Sequence variants of a minibinder against a heme-binding protein

The starting design was a 93-residue minibinder modelled with its β-strands and neighbouring loops set against a patch of helices and loops on the target, a heme-binding protein from Pseudomonadota. All structures and binding effects described here were computed, and none was measured in the laboratory.

Target sequence: MRDTKVLTLNDVKKIAAAAEQEALKNNWAVTIAICDAGGHALWMQRMDGAPMMSATVAPEKARTCVLSGGKPSKVFEDMVNNGRFAALSMPITPLEGGEPILVDGLVIGAVGVSGVKAPEDAQIARAGIAAL

Starting binder sequence: SSRNYKAKVYKASELEDVYKNFDYPFDFKYYAILYDPSGRVVAAMVVNPDNRYQIAIFDEEGKLDAQISRRSAGPLTKAEVDRIIRAAYDGYQ

Computed backbone of the complex, before any changes:
Amino acid sequence: MRDTKVLTLNDVKKIAAAAEQEALKNNWAVTIAICDAGGHALWMQRMDGAPMMSATVAPEKARTCVLSGGKPSKVFEDMVNNGRFAALSMPITPLEGGEPILVDGLVIGAVGVSGVKAPEDAQIARAGIAAL
Amino acid sequence: SSRNYKAKVYKASELEDVYKNFDYPFDFKYYAILYDPSGRVVAAMVVNPDNRYQIAIFDEEGKLDAQISRRSAGPLTKAEVDRIIRAAYDGYQ
Repeated sequence: MRDTKVLTLNDVKKIAAAAEQEALKNNWAVTIAICDAGGHALWMQRMDGAPMMSATVAPEKARTCVLSGGKPSKVFEDMVNNGRFAALSMPITPLEGGEPILVDGLVIGAVGVSGVKAPEDAQIARAGIAAL
Repeated sequence: SSRNYKAKVYKASELEDVYKNFDYPFDFKYYAILYDPSGRVVAAMVVNPDNRYQIAIFDEEGKLDAQISRRSAGPLTKAEVDRIIRAAYDGYQ
């Protein structure tokens, strides 16, 4: 067995606030979702004006990062765009906008963002994680 | 409308050589590709053994534009997979 970090609610609030500020700076309306290392919900917020679909997609992007062992969801989008369509068999969402939270090489959670263009979703998620 | 588009639908057994050296262990029942008249891939679909399926839809630049995830109540046939990938593409447009 080895030691790992666990996200606290305080950590989650810092991530969410920084992600929200990045979205606001750019006049983007998104859903921000944060999950633990098991892919279970720690935070869900849909900003006013974010598309309803984003409420479903954002947590799926986050979960993809922990199920994959710490890969951003873009890795799977790149596989599909490269013609590796068998990747669609996996229980993941192959859309950029999910970013893992890594400590000492261990995945401890993830942030998923949806509502604007895929690279912009990922930008918001990374801004949230950078606040830790 | 995708009426003039070509769909290729494969069972897993028809693609054994394609997936035996994948970096990830893939287990699927069907693998389908929808081509427009120019031969561009416009959609792809995979059906799992438990009848879950995902459909990727690509834009004019060949980039993933939408993803659809569903579960069929029962086993699908090749003809049903052909109809599903076309209907998903048509409904997205």

Binder residues Y31, I33, V41, A44 and F58 gathered around target F85, while binder V46, Q54 and A56 met target L88. The binder loop carrying F22, Y24 and F26 covered target M79, A86, A87 and M90, and binder L64 and Q67 lay against target P94. Binder N48 and Q54 made hydrogen bonds to the target backbone. Each variant was compared with its parent, the best design up to that point.

The change A to V at position 44 enlarged a strand residue that rested against target F85. With this modification, predicted affinity fell, and the parent was kept. The variant could not be placed on the target with confidence. The space beside F85 may have been too tight for a branched side chain.

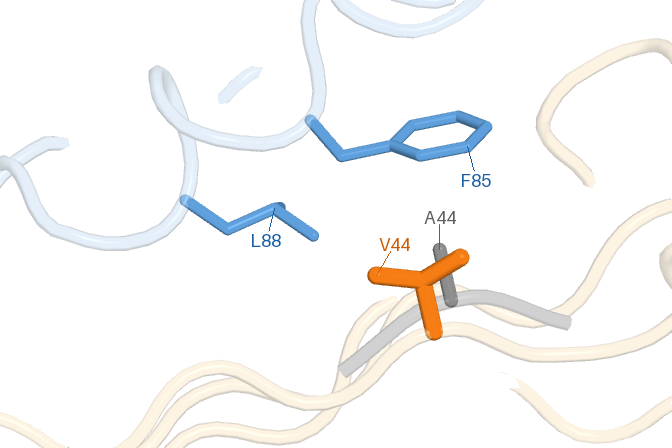
A to V at position 44 near target F85 and L88, with the old side chain in gray, the new one in orange and target residues in blue. The close-ups each come from a single predicted structure, whose polar contacts are dashed; the text goes by what most predictions agree on, which may be fewer bonds.

On the next strand, A to I at position 56 replaced a methyl group in contact with target L88. Following this change, the binder was predicted to bind far more weakly. No reliable bound arrangement emerged, but a small residue here plausibly let the sheet approach L88 closely.

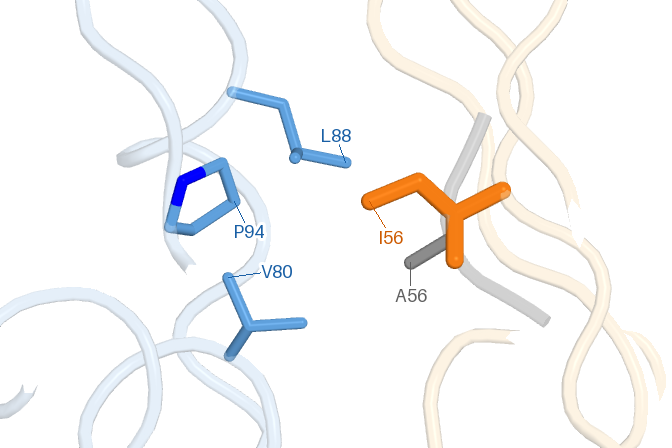
A to I at position 56, with target V80, L88 and P94.

The change F to Q at position 28 put a polar amide in place of a loop aromatic that only grazed target A86 and S89. Predicted affinity was severely compromised, and the binding geometry became uncertain. Such light contacts hardly explained the loss; the ring may also have supported the binder's own loop.

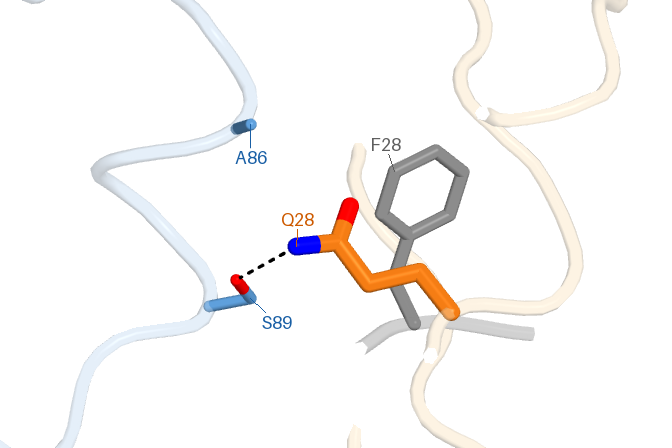
F to Q at position 28, with target A86 and S89.

The change L to G at position 64 removed a loop side chain lying on target P94 and L95, at a residue whose backbone was hydrogen-bonded to target N81. This was predicted to make a far looser binder than the parent. No dependable complex was obtained. Glycine probably both gave up hydrophobic contact and made the loop more mobile.

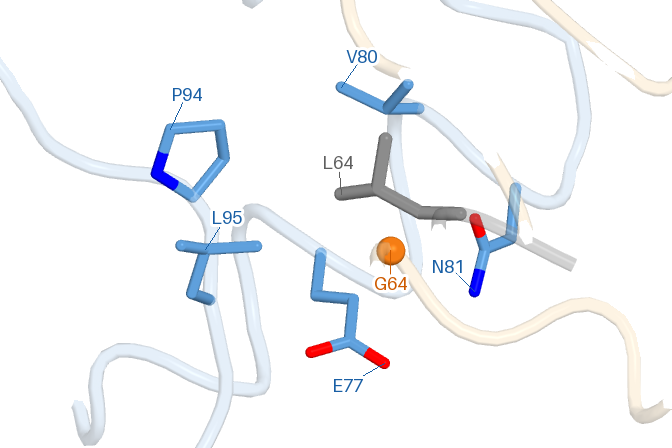
L to G at position 64, with target E77, V80, N81, P94 and L95.

The change D to L at position 23 took the charge from a loop residue that formed a salt bridge with target R84. The modified binder's computed affinity fell steeply, and its position on the target was unresolved. Leucine could not keep the ion pair, although a greasy side chain may also have suited this loop poorly.

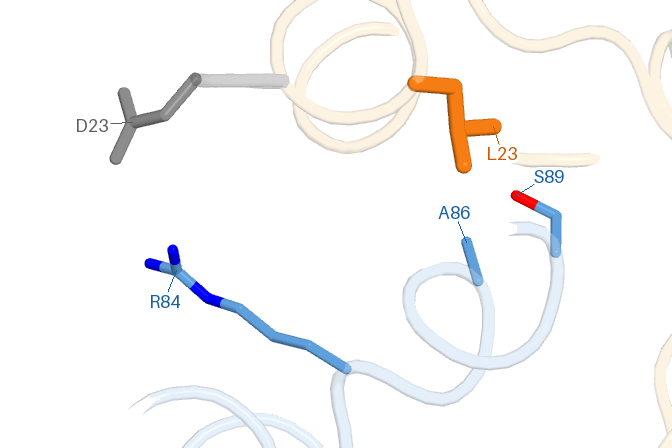
D to L at position 23, superimposed on the parent's pose, with target R84, A86 and S89.

One variant combined Y to L at position 31 with K to S at position 63. The strand tyrosine had contacted target F85 and A86, and the loop lysine had just brushed target N81. After these changes, modelled binding was far weaker, with no trustworthy placement. The loss could not be assigned to either change alone.

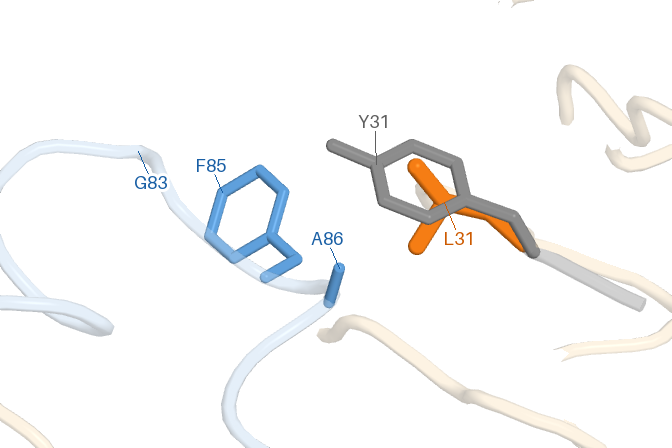
Y to L at position 31, with target G83, F85 and A86.

Another paired F to Y at position 28, which had skimmed target A86 and S89, with A to D at position 44, which had touched target F85. Predicted affinity was heavily compromised, and the complex was poorly defined. Burying a carboxylate against F85 was a plausible cost, though the added hydroxyl at binder position 28 could have contributed.

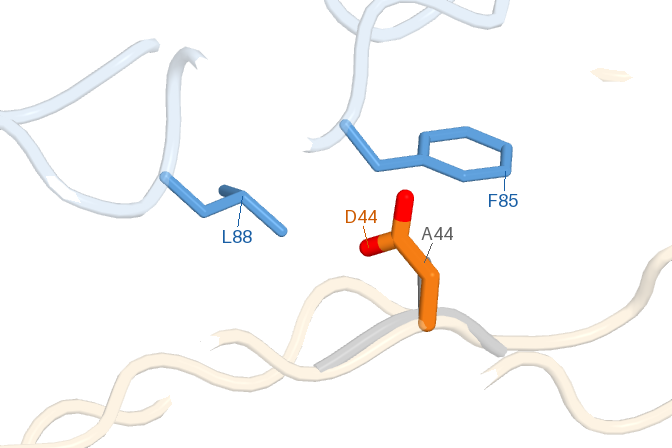
A to D at position 44, superimposed on the parent's pose, with target F85 and L88.

The change Q to L at position 67 replaced a polar strand residue lying against target P94. It was predicted to give a far tighter binder, and this variant became the parent. Binder L67 reached both P94 and L95 of the target, while binder L64 left P94 and binder K63 gained contact with target N81. A hydrocarbon side chain probably matched the nonpolar proline and leucine surface better than an amide did.

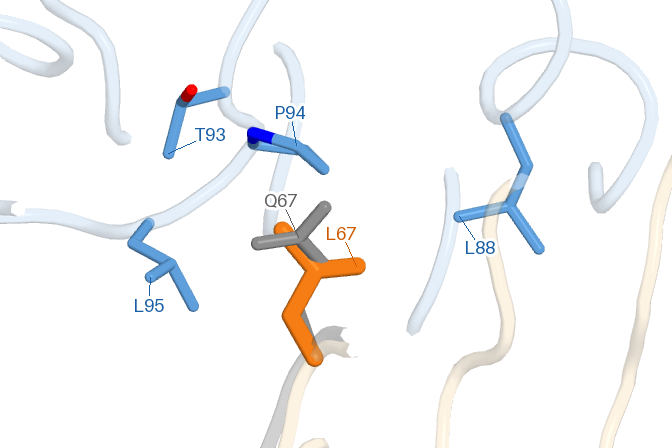
Q to L at position 67, with target L88, T93, P94 and L95.

The change Y to E at position 24 introduced an acid where a loop aromatic had covered target M79 and M90. Through this modification, predicted affinity held roughly steady, and the parent was retained. Glutamate made no persistent target contact, suggesting that the ring's packing on the methionines was dispensable in this design.

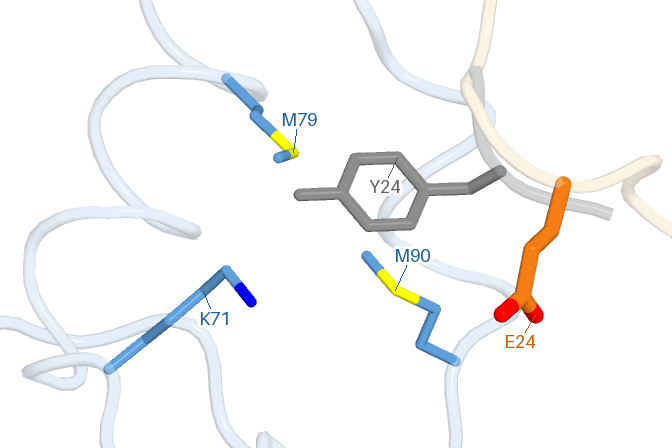
Y to E at position 24, with target K71, M79 and M90.

The change Y to E at position 31 placed an acid on the strand where tyrosine had met target F85 and A86. Following it, the binder was expected to bind more strongly, and the change was carried forward. Binder E31 still touched F85. Binder Y19 gained hydrogen bonds to the backbone of target F85 and A86, and binder F28 settled onto A86. Binder Q54 lost its bond to the backbone of target I92, and binder K63 left target N81. Removing the bulky ring may have let neighbouring residues close in on the target.

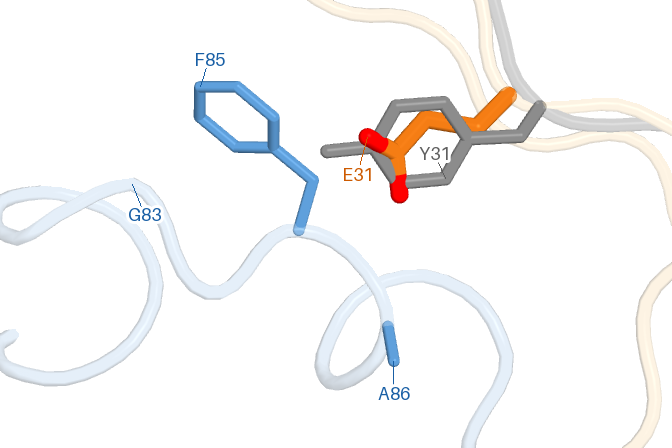
Y to E at position 31, with target G83, F85 and A86.

In this new parent, Y to F at position 24 was combined with A to I at position 56. The tyrosine had contacted target F76, M79 and M90, and the alanine target L88. Computed affinity was badly compromised. Both residues kept their partners, with binder F24 adding target K71 and binder I56 adding target V80, so more contact did not mean a better fit. The earlier result for isoleucine alone suggested crowding at position 56.

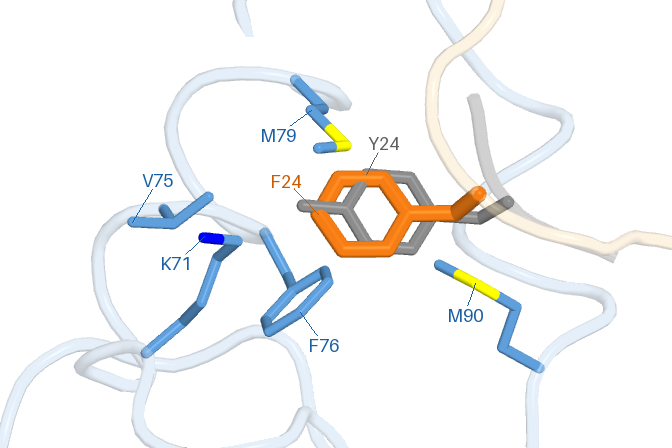
Y to F at position 24, with target K71, V75, F76, M79 and M90.

The change A to Y at position 56 put a large ring in place of the methyl group facing target L88. The prediction was a much looser binder than the parent, without a well-defined bound state. As with isoleucine, the likeliest reason was a lack of room between sheet and target.

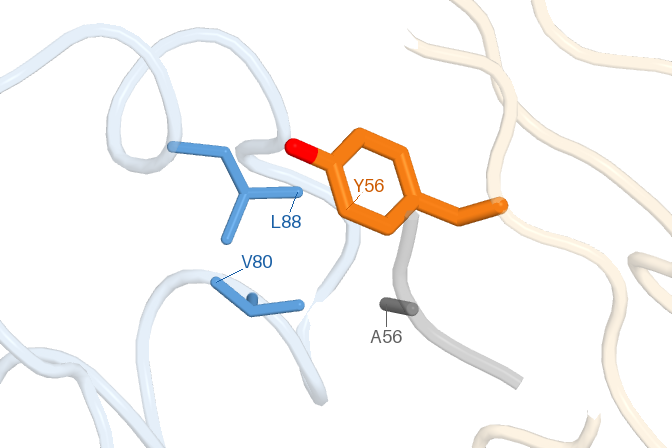
A to Y at position 56, with target V80 and L88.

The change F to S at position 28 shortened a loop residue that by now rested on target A86 and S89. This modification sharply lowered predicted affinity. Serine retained only a glancing contact with S89. Together with the glutamine result, this suggested that polar side chains could not supply the ring's packing, whether against the target or within the binder.

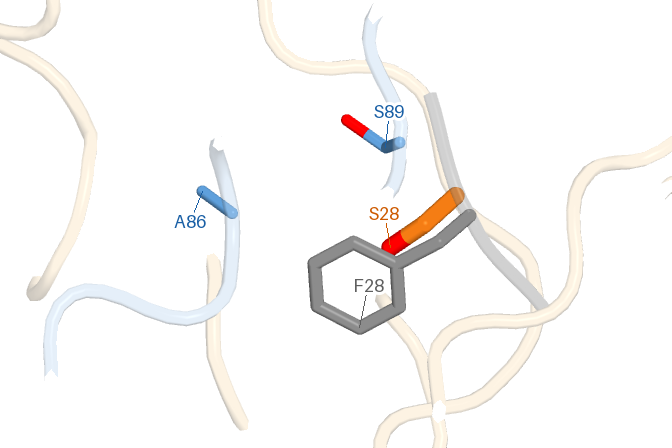
F to S at position 28, with target A86 and S89.

The change N to T at position 48 altered a strand residue that touched target S89 and hydrogen-bonded to its backbone. Afterwards, the binder was predicted to bind about as strongly as before, and the change was not kept. Threonine preserved the contact but not the bond. A new hydrogen bond from the backbone of binder D27 to S89 may have compensated.

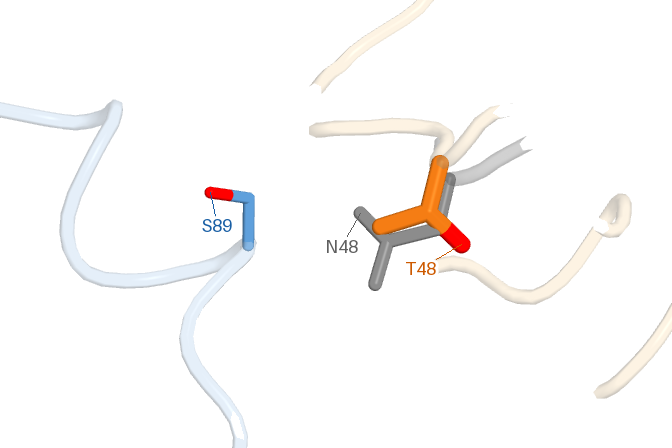
N to T at position 48, with target S89.

The change F to R at position 58 put a long, charged side chain where a strand aromatic had met target V80 and F85. Predicted affinity was essentially unaltered, and the parent stood. Arginine still lay against F85 and formed hydrogen bonds to the backbone of target V80 and N81, apparently trading some nonpolar packing for polar contacts of similar value.

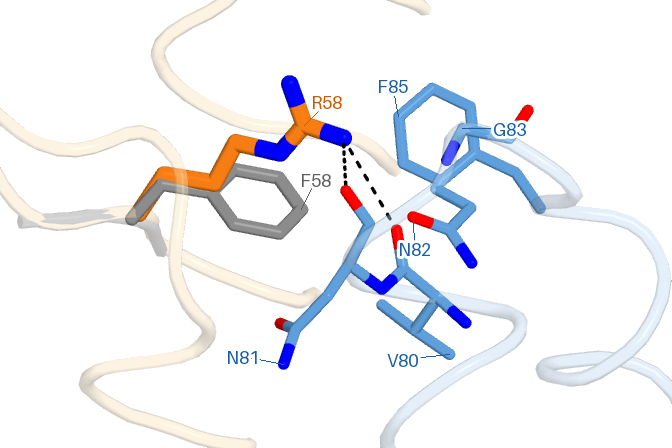
F to R at position 58, with target V80, N81, N82, G83 and F85.

The change R to F at position 52 replaced a strand residue that had no lasting contact with the target. In the model, it made the binder neither appreciably tighter nor looser, and it was not adopted. Phenylalanine also found no stable partner, consistent with a position at the margin of the interface.

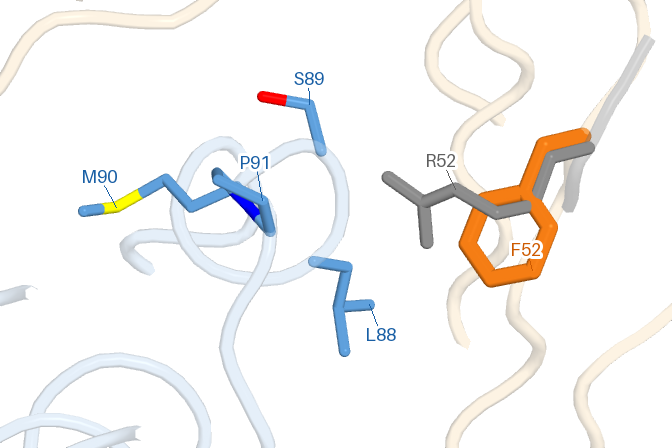
R to F at position 52, with target L88, S89, M90 and P91.

The change R to W at position 52 placed a larger ring at the same unengaged site. With the binder so modified, computed affinity stayed about level, and arginine was retained. Tryptophan did reach target S89 and M90, but this peripheral contact seemed to add little.

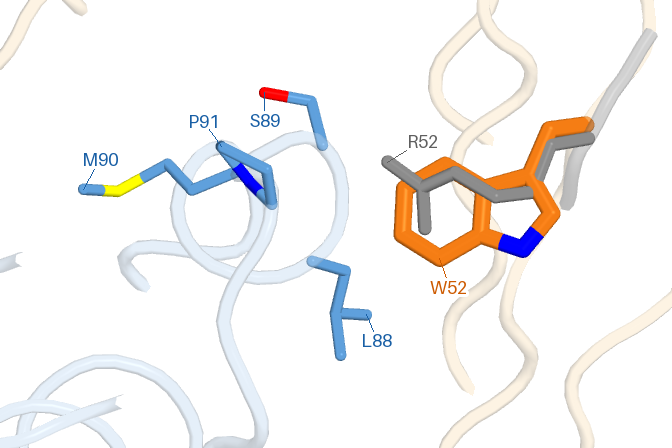
R to W at position 52, with target L88, S89, M90 and P91.

Two loop changes, D to P at position 23 and L to I at position 64, were made together. In this parent the aspartate no longer held a steady target contact, while the leucine touched target L95 and bonded through its backbone to target N81. Following these changes, the binder was predicted to bind more strongly and became the parent. Binder I64 kept both interactions and added target V80, whereas binder P23 only grazed target M79. Binder F22 also gained target A87, and binder K63 regained target N81. Proline may have stiffened its loop and isoleucine may have fitted the nonpolar patch better, but their contributions were not separated.

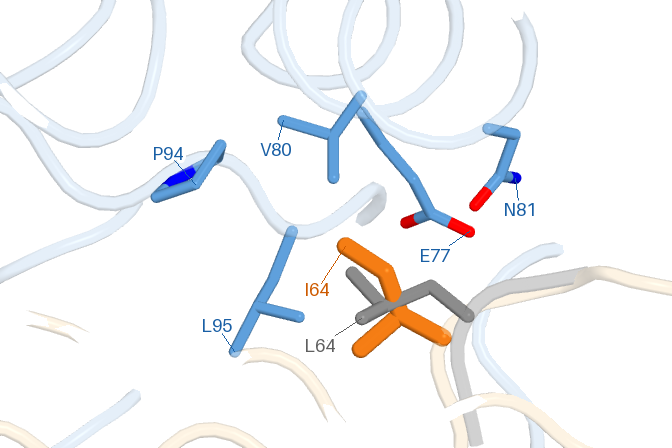
L to I at position 64, with target E77, V80, N81, P94 and L95.

The change F to D at position 22 removed a loop ring that touched target M79, R84, A86, A87 and M90. Predicted affinity was largely unaltered, and the parent was kept. Binder D22 formed a salt bridge with R84, binder F26 took up A87 and M90, and binder Q54 regained its bond to the backbone of target I92. These gains may have offset the missing ring and other losses: binder Y19 gave up its contact with target R84 and its bond to target F85, and binder Y24 left target F76.

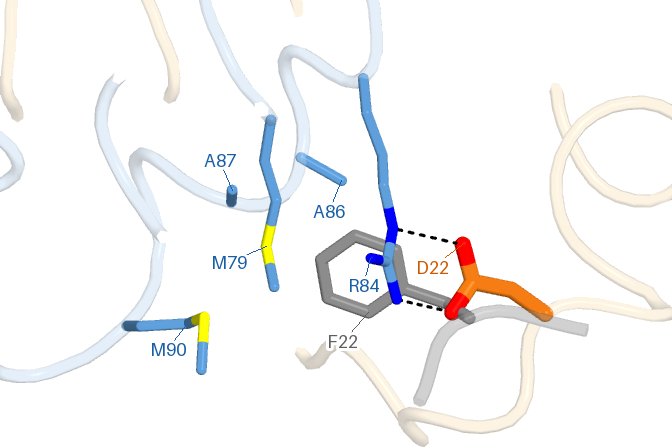
F to D at position 22, with target M79, R84, A86, A87 and M90.

The best design overall carried D to P at position 23, Y to E at position 31, L to I at position 64 and Q to L at position 67. It was predicted to bind far better than the starting design, and its interface was modelled with confidence.

Final binder sequence: SSRNYKAKVYKASELEDVYKNFPYPFDFKYEAILYDPSGRVVAAMVVNPDNRYQIAIFDEEGKIDALISRRSAGPLTKAEVDRIIRAAYDGYQ

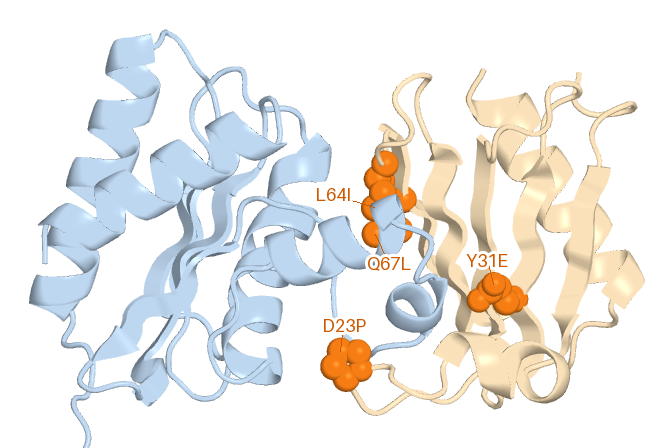
The final complex, with the target in pale blue, the binder in pale orange and side chains that differ from the start as orange spheres.

Taken together, the predictions favored a binder whose sheet fitted closely around target F85 and L88, with alanine at binder positions 44 and 56 among the larger I33, V46 and F58. They favored aliphatic side chains at binder positions 64 and 67 against target V80, P94 and L95, with leucine at 67 giving the clearest gain. Near target A86 and S89, they preferred phenylalanine at binder position 28. Glutamate was preferred to tyrosine at position 31, and came with hydrogen bonds from binder Y19 to the target backbone. Proline at position 23 was supported only in combination with isoleucine at 64.

Binder positions 22, 24, 48, 52 and 58 each accepted the single changes tried with little predicted effect, even when contacts were gained or lost. The predictions argued against added bulk at positions 44 and 56, glutamine or serine at 28, glycine at 64 and leucine at 23.